# Mutating a minibinder against a Pedobacter ASPIC/UnbV domain-containing protein

The target was an ASPIC/UnbV domain-containing protein from Pedobacter.

Target sequence: MNLSFSEELNGKPQYFIRKIWRSLSLKIQHNDFDTFESAHRLRFNTGFSKPENGTDALSAKIHTIRRFRTHASGTIASRQWKKGMAIHLSINPGTSDYFRFAPLICCTALQQVEITWPTGSEIGLPEIRIDQRRLTPQEIDLLAINDGFDTTAAFLNYFNLNFKGVLIHWTNFSY

Starting binder: NDRLTESDRVALIAILWLAYSGSMSFSEVISFLEGLLAIFRRKGNKKGVRIAERLIAEYREREREEKARQ

Modelled complex:
Amino acid sequence: MNLSFSEELNGKPQYFIRKIWRSLSLKIQHNDFDTFESAHRLRFNTGFSKPENGTDALSAKIHTIRRFRTHASGTIASRQWKKGMAIHLSINPGTSDYFRFAPLICCTALQQVEITWPTGSEIGLPEIRIDQRRLTPQEIDLLAINDGFDTTAAFLNYFNLNFKGVLIHWTNFSY
Amino acid sequence: NDRLTESDRVALIAILWLAYSGSMSFSEVISFLEGLLAIFRRKGNKKGVRIAERLIAEYREREREEKARQ
């Protein structure tokens, strides 16, 4: 099942391809990374995007958060994610520039995510629940880094509205 | 203008998170909020002033309570 990513959020590079590669087994990284980056270079005339100061400070992106798809339009039926499904990690979905940037991996777990921002407040902090359990501040810091954000503030600024959806895992970690 | 800009909101969320998570002392939080308050006053941003004053008062109270427990 396809799982697509953008390299930028709000015009700011996030380096998700490289962060996702860091989440993969060391065997896959050692054996397969150069093959996929070379294919990307051949197709798009550049390697995977990287920070100016190198990649040593990049953390792993070990999961992603997606909205539940509703039938609001009635034109597109979404498959539900299930544990055990193959994940096609890709960019440029639904276009001729579609590119799978890593080997097939497996969905290892699904968790329910709910983010609730305070009502009637002009400024405040959200409550985050995973599988109906309220996360601690330390767990929210971990969630932000594991989702590929450099800071919790960047994560909260991106998820700045009430949210319901799923956490899609491809490592042995869960909350 | 008396609305928060996106960058003002991001700065406030970052400060509040660092205070809540324990990554910044209450005195450091107050110092950053006083800086924002000065900016909001210079711009005439009434909403920003009200928010910054409320938060400064809240964190000053928390700082006093923390010191009293020591």

All structures and binding changes described here were predicted by computation, and none was measured.

## Trial 1: I13→T

I13, on the binder's first helix, lay against target W117, I123 and L156. With threonine there, predicted binding was far weaker, and no reliable bound arrangement emerged. A smaller, polar side chain probably could not fill this hydrophobic patch. The starting design remained the current lead.

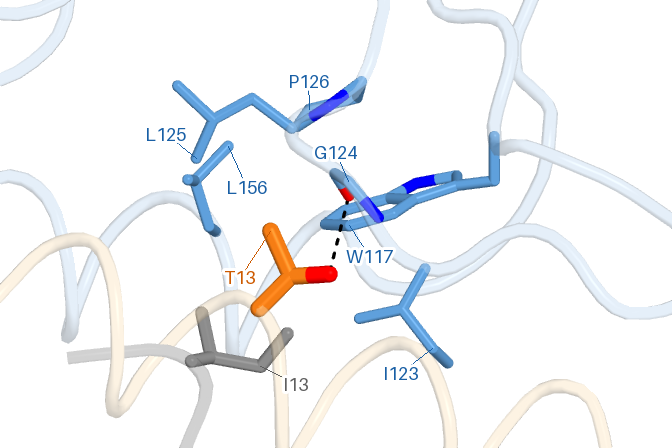
I13→T near target W117, I123 and L156, with the old side chain gray, the new one orange and target residues blue. Throughout, dashed lines are the polar contacts of just the one model drawn; the text counts only contacts that most of the models share.

## Trial 2: L16→Q

One turn along, binder L16 rested on the target loop at I123, G124 and L125. Glutamine was predicted to be advantageous and was carried forward. It still touched L125 and added a hydrogen bond to the G124 backbone, likely satisfying a polar group that leucine could only cover. Binder L55 also took up contact with target I123, while L12 lost it.

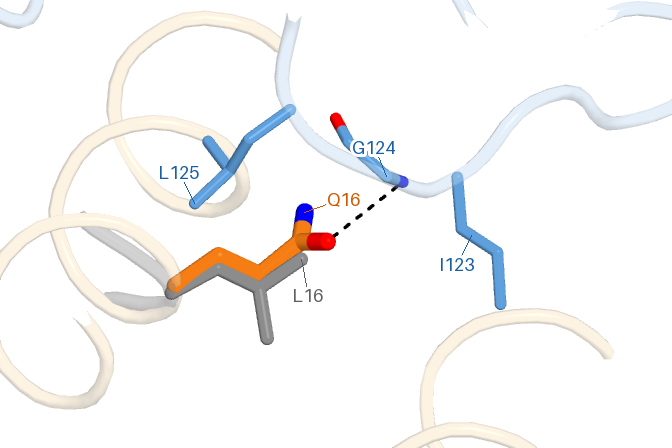
L16→Q beside target I123, G124 and L125.

## Trial 3: K47→Q

K47, on the binder's third helix, formed a salt bridge with target E122. The mutant underperformed in silico and was dropped. Q47 still hydrogen-bonded to E122, but a neutral amide presumably made a poorer partner for the carboxylate. The bond from binder Q16 to target G124 also disappeared.

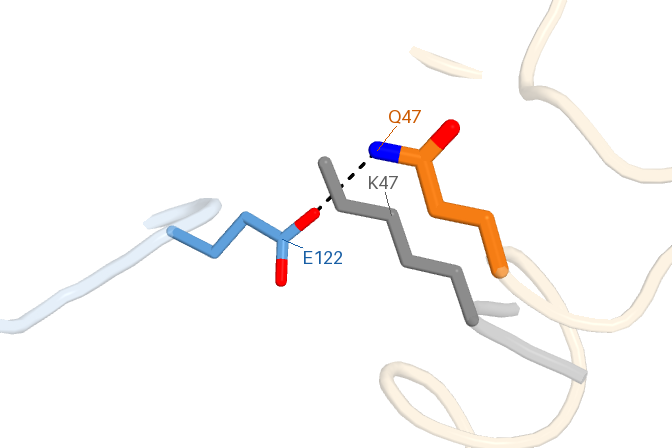
K47→Q beside target E122.

## Trial 4: E6→D and I13→V

In the current lead, binder E6 hydrogen-bonded to target N10 and N157, and I13 sat against A153, L156 and N157. Shortening both was predicted to be severely damaging, leaving no dependable model of the complex. Lost bulk at position 13 would fit the threonine result, although E6→D may have contributed. Neither was kept.

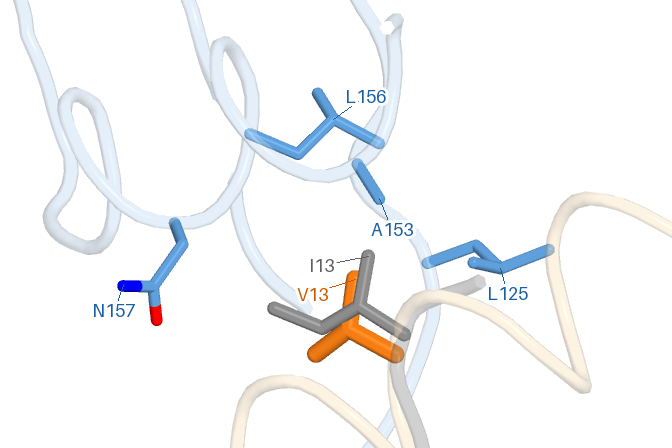
I13→V near target L125, A153, L156 and N157.

## Trial 5: R54→Q

Binder R54, on the third helix, only grazed target I123. Glutamine was predicted to be tolerated, with no real gain, so the current lead stood. Q54 settled against I123, but that contact apparently added little.

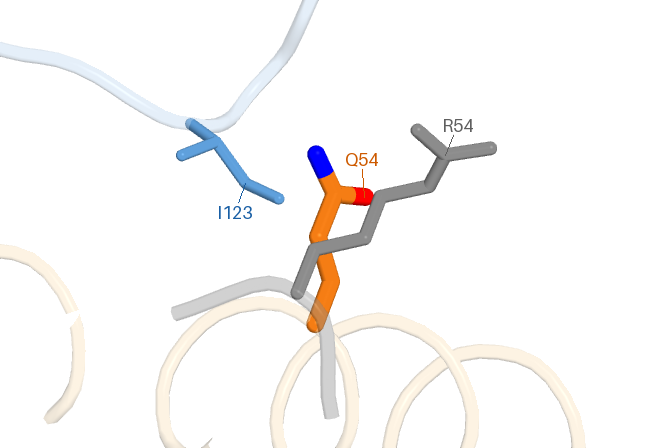
R54→Q beside target I123.

## Trial 6: Q16→Y and I51→M

Binder Q16 held the target's G124 backbone and touched L125, while I51 on the third helix leaned on I123. The double mutant was predicted to bind much more weakly and was discarded. It could not be placed on the target with any certainty. A rigid ring may have crowded the loop, but the methionine's share is unknown.

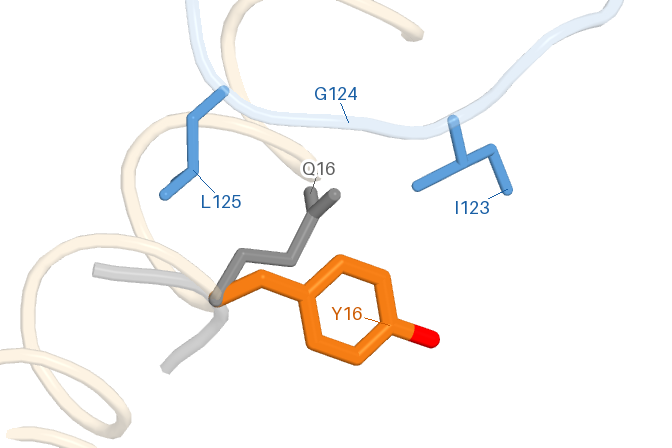
Q16→Y beside target I123, G124 and L125.

## Trial 7: R9→S and I13→L

On the binder's first helix, R9 brushed target N157, and I13 contacted A153, L156 and N157. The modelled interaction got stronger, and this pair joined Q16 in the current lead. L13 reached W117 while keeping L156 and N157, binder V10 picked up A153, and S9 stayed marginal. Leucine branches farther from the backbone and may fit this patch better, though neither mutation was tried alone.

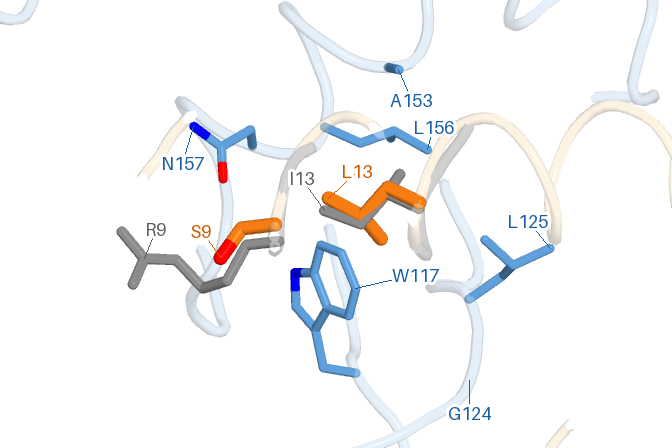
I13→L and R9→S, with target W117, A153, L156 and N157.

## Trial 8: E6→D and Q16→R

Binder E6 now lay against target N10, and Q16 still bonded to the G124 backbone. Predicted binding was weaker, and the pair was set aside. Yet D6 hydrogen-bonded to N157, and R16 bonded to the backbone of both I123 and G124. These contacts do not explain the loss.

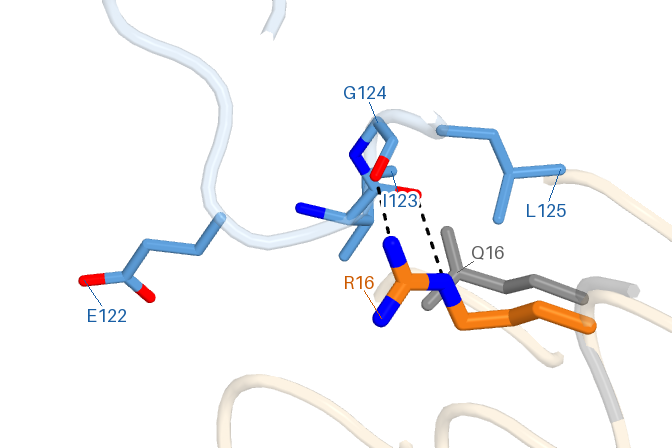
Q16→R beside target E122, I123, G124 and L125.

## Trial 9: R54→Q

This mutation recurred in the updated lead, where binder R54 formed a salt bridge with target E122. Predicted binding was essentially unchanged, and arginine stayed. Q54 traded the bridge for contact with I123, suggesting that this particular charge pair was dispensable.

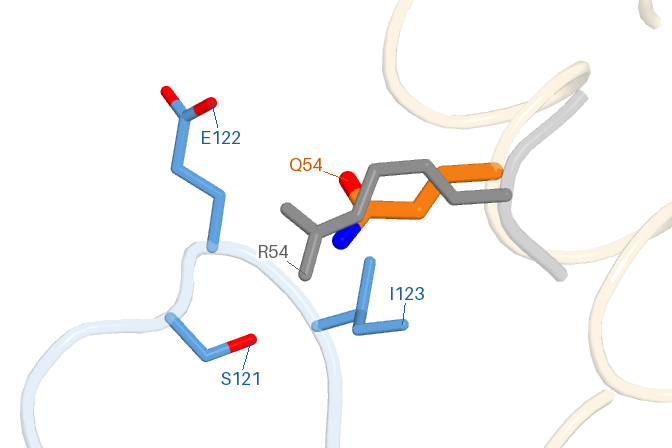
R54→Q near target S121, E122 and I123.

## Trial 10: R50→A and L55→M

On the binder's third helix, R50 paired with target E122 and L55 touched I123. Together the mutations were predicted to be damaging, and neither was retained. M55 preserved the I123 contact, whereas A50 had no lasting contact with the target. The missing salt bridge is the more obvious explanation, though it was not isolated.

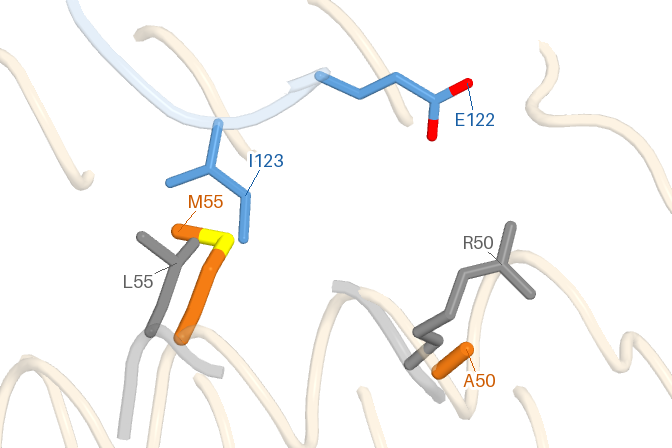
R50→A and L55→M beside target E122 and I123.

## Trial 11: Y20→H and L55→K

Binder Y20, late in the first helix, covered target L125 and P137 and hydrogen-bonded to R134, while L55 rested on I123. This variant underperformed badly in silico and was dropped. H20 kept the packing but lost R134. K55 bonded to the E122 and I123 backbone instead of packing, and binder Q16 let go of G124. Either the smaller ring or a charge at a hydrophobic contact could have been responsible.

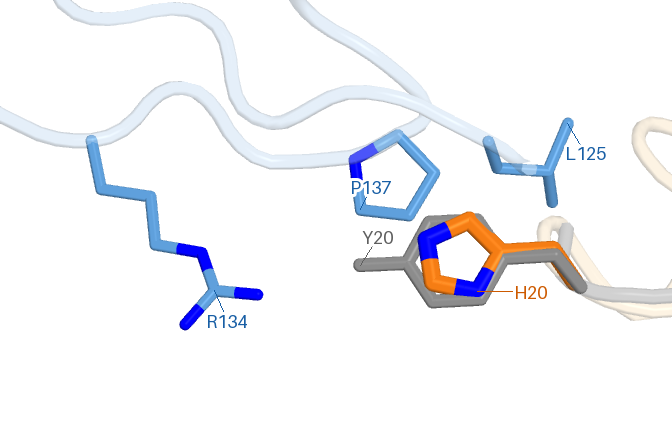
Y20→H near target L125, R134 and P137.

## Trial 12: Q16→H and L55→I

Both binder residues met the same target loop, Q16 at G124 and L125, and L55 at I123. The modelled interaction became much weaker, leaving the current lead in place. H16 bonded to the backbone of I123 instead of G124, and I55 still touched I123. Binder L13 lost target W117 and V10 lost A153, hinting that the first helix had shifted.

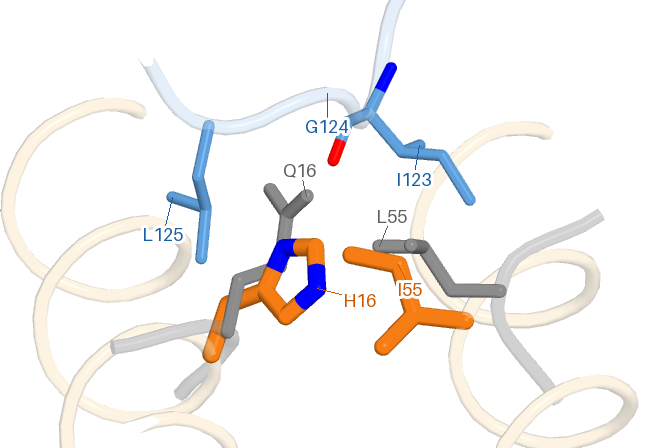
Q16→H and L55→I beside target I123, G124 and L125.

## Trial 13: R54→M and L55→F

These binder neighbours had supplied a salt bridge to target E122 and packing against I123, respectively. Their replacement was predicted to be highly damaging, gave no trustworthy complex and was not kept. Since position 54 had tolerated losing its charge, the bulky phenylalanine is the likelier cause, though methionine cannot be excluded.

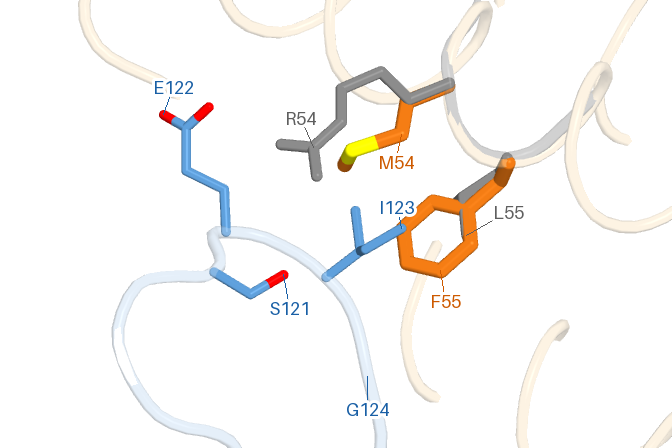
R54→M and L55→F, laid onto the earlier design's pose near target E122 and I123.

## Trial 14: Q16→M and R54→Q

Binder Q16 bonded to target G124, and R54 paired with E122. The variant was predicted to bind more weakly and was passed over. M16 lay along I123, G124 and L125 without a hydrogen bond, and Q54 made no persistent contact. Because R54→Q alone had been neutral in this lead, the loss probably came from removing the amide at position 16.

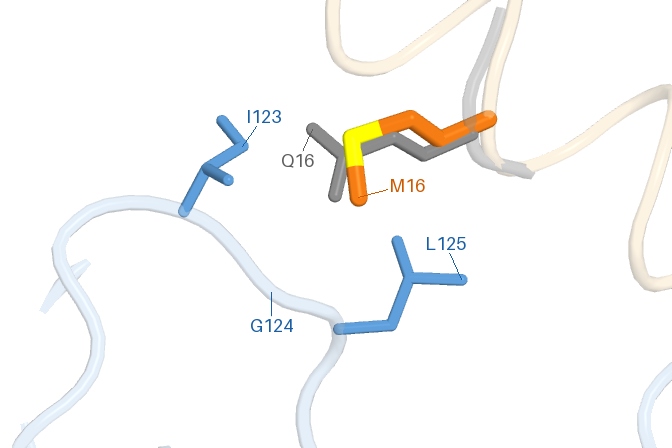
Q16→M beside target I123, G124 and L125.

## Trial 15: Q16→H

Here only binder Q16, the partner of target G124 and L125, was changed. Predicted binding weakened, so glutamine stayed. Histidine again bonded to the I123 backbone, while binder L13 lost W117 and V10 lost A153. The ring apparently could not reproduce glutamine's geometry. The decline was milder than in trial 12, suggesting that L55→I had carried its own cost.

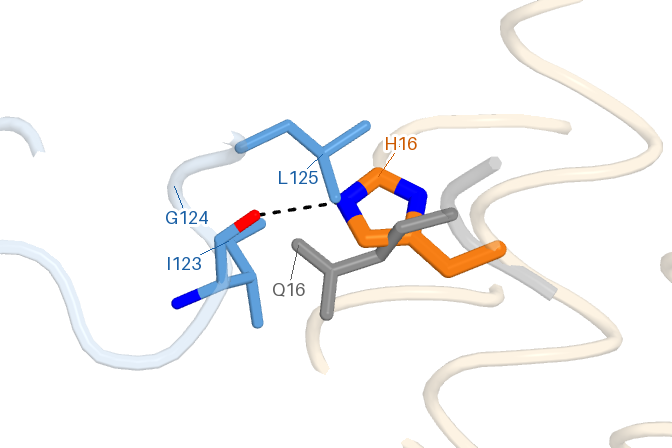
Q16→H beside target I123, G124 and L125.

## Trial 16: E6→Y and Q16→L

Binder E6 touched target N10, and Q16 held the G124 backbone. The pair underperformed in silico and went no further. Y6 spread across N10 and N157, while L16 packed against I123 and L125 with no hydrogen bond. Reversing the gain of trial 2 could account for the result, leaving tyrosine's effect unknown.

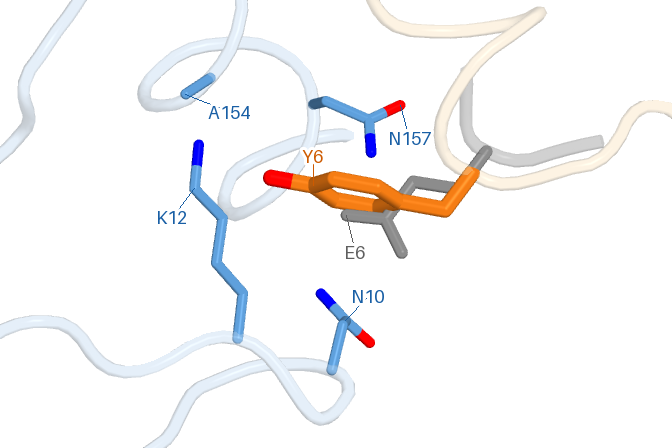
E6→Y near target N10, K12, A154 and N157.

## Trial 17: K47→E and R50→F

Both binder residues faced target E122, K47 only lightly and R50 through a salt bridge. The modelled interaction got weaker, and the current lead was unchanged. E47 put a negative charge near E122, and F50 scarcely reached it. Repulsion and the lost bridge could both have contributed.

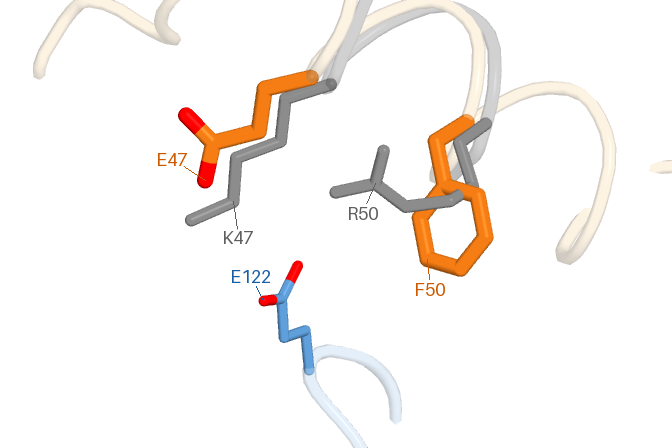
K47→E and R50→F beside target E122.

## Trial 18: V10→I and S23→R

Binder V10 sat against target A153 and N157, while S23, in the loop after the first helix, had no regular contact. This variant outperformed the current lead in silico and replaced it. I10 kept the same partners with a slightly larger side chain, and R23 formed a new salt bridge with target D141. Fuller packing, the charge pair or both may explain the gain.

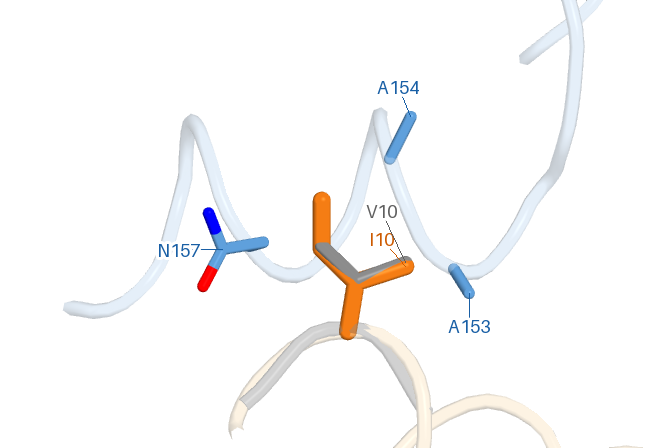
V10→I near target A153, A154 and N157.

## The resulting design

The best design overall carried R9→S, V10→I, I13→L, L16→Q and S23→R. It was predicted to bind far more tightly than the starting design, with a confidently modelled interface.

Final binder: NDRLTESDSIALLAIQWLAYSGRMSFSEVISFLEGLLAIFRRKGNKKGVRIAERLIAEYREREREEKARQ

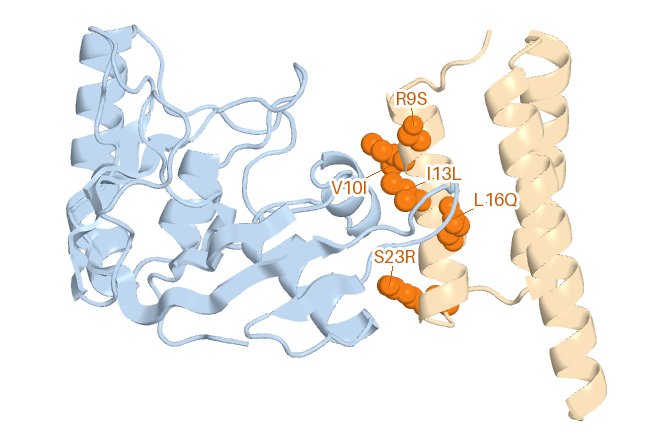
The whole final complex, with the target pale blue, the binder pale orange and side chains that differ from the start as orange spheres.

## What this target wants

The predictions favor a hydrophobic face on the binder's first helix, with I10 against target A153 and N157, and L13 against W117, L156 and N157. Smaller or polar residues at position 13 are best avoided. W17 spanned target L125, P137, I140, T152 and L156 and hydrogen-bonded to D141, so it looks central, although it was never mutated. Beside it, Y20 covered L125 and P137.

At binder position 16, they favor glutamine, which can bond to the target's G124 backbone while touching L125. Every variant with a hydrophobic, aromatic or basic residue there fared worse, though several carried a second mutation. Extra hydrogen bonds alone did not guarantee stronger predicted binding.

Around the edges, the models favor positive charge facing the target's acids, with K47 and R50 at E122 and probably R23 at D141, while position 54 also accepted glutamine. Neutral or acidic residues at 47 and 50 are best avoided. Finally, they favor keeping aliphatic I51 and L55 against target I123, since every variant that altered either one, always alongside another mutation, was predicted to bind more weakly.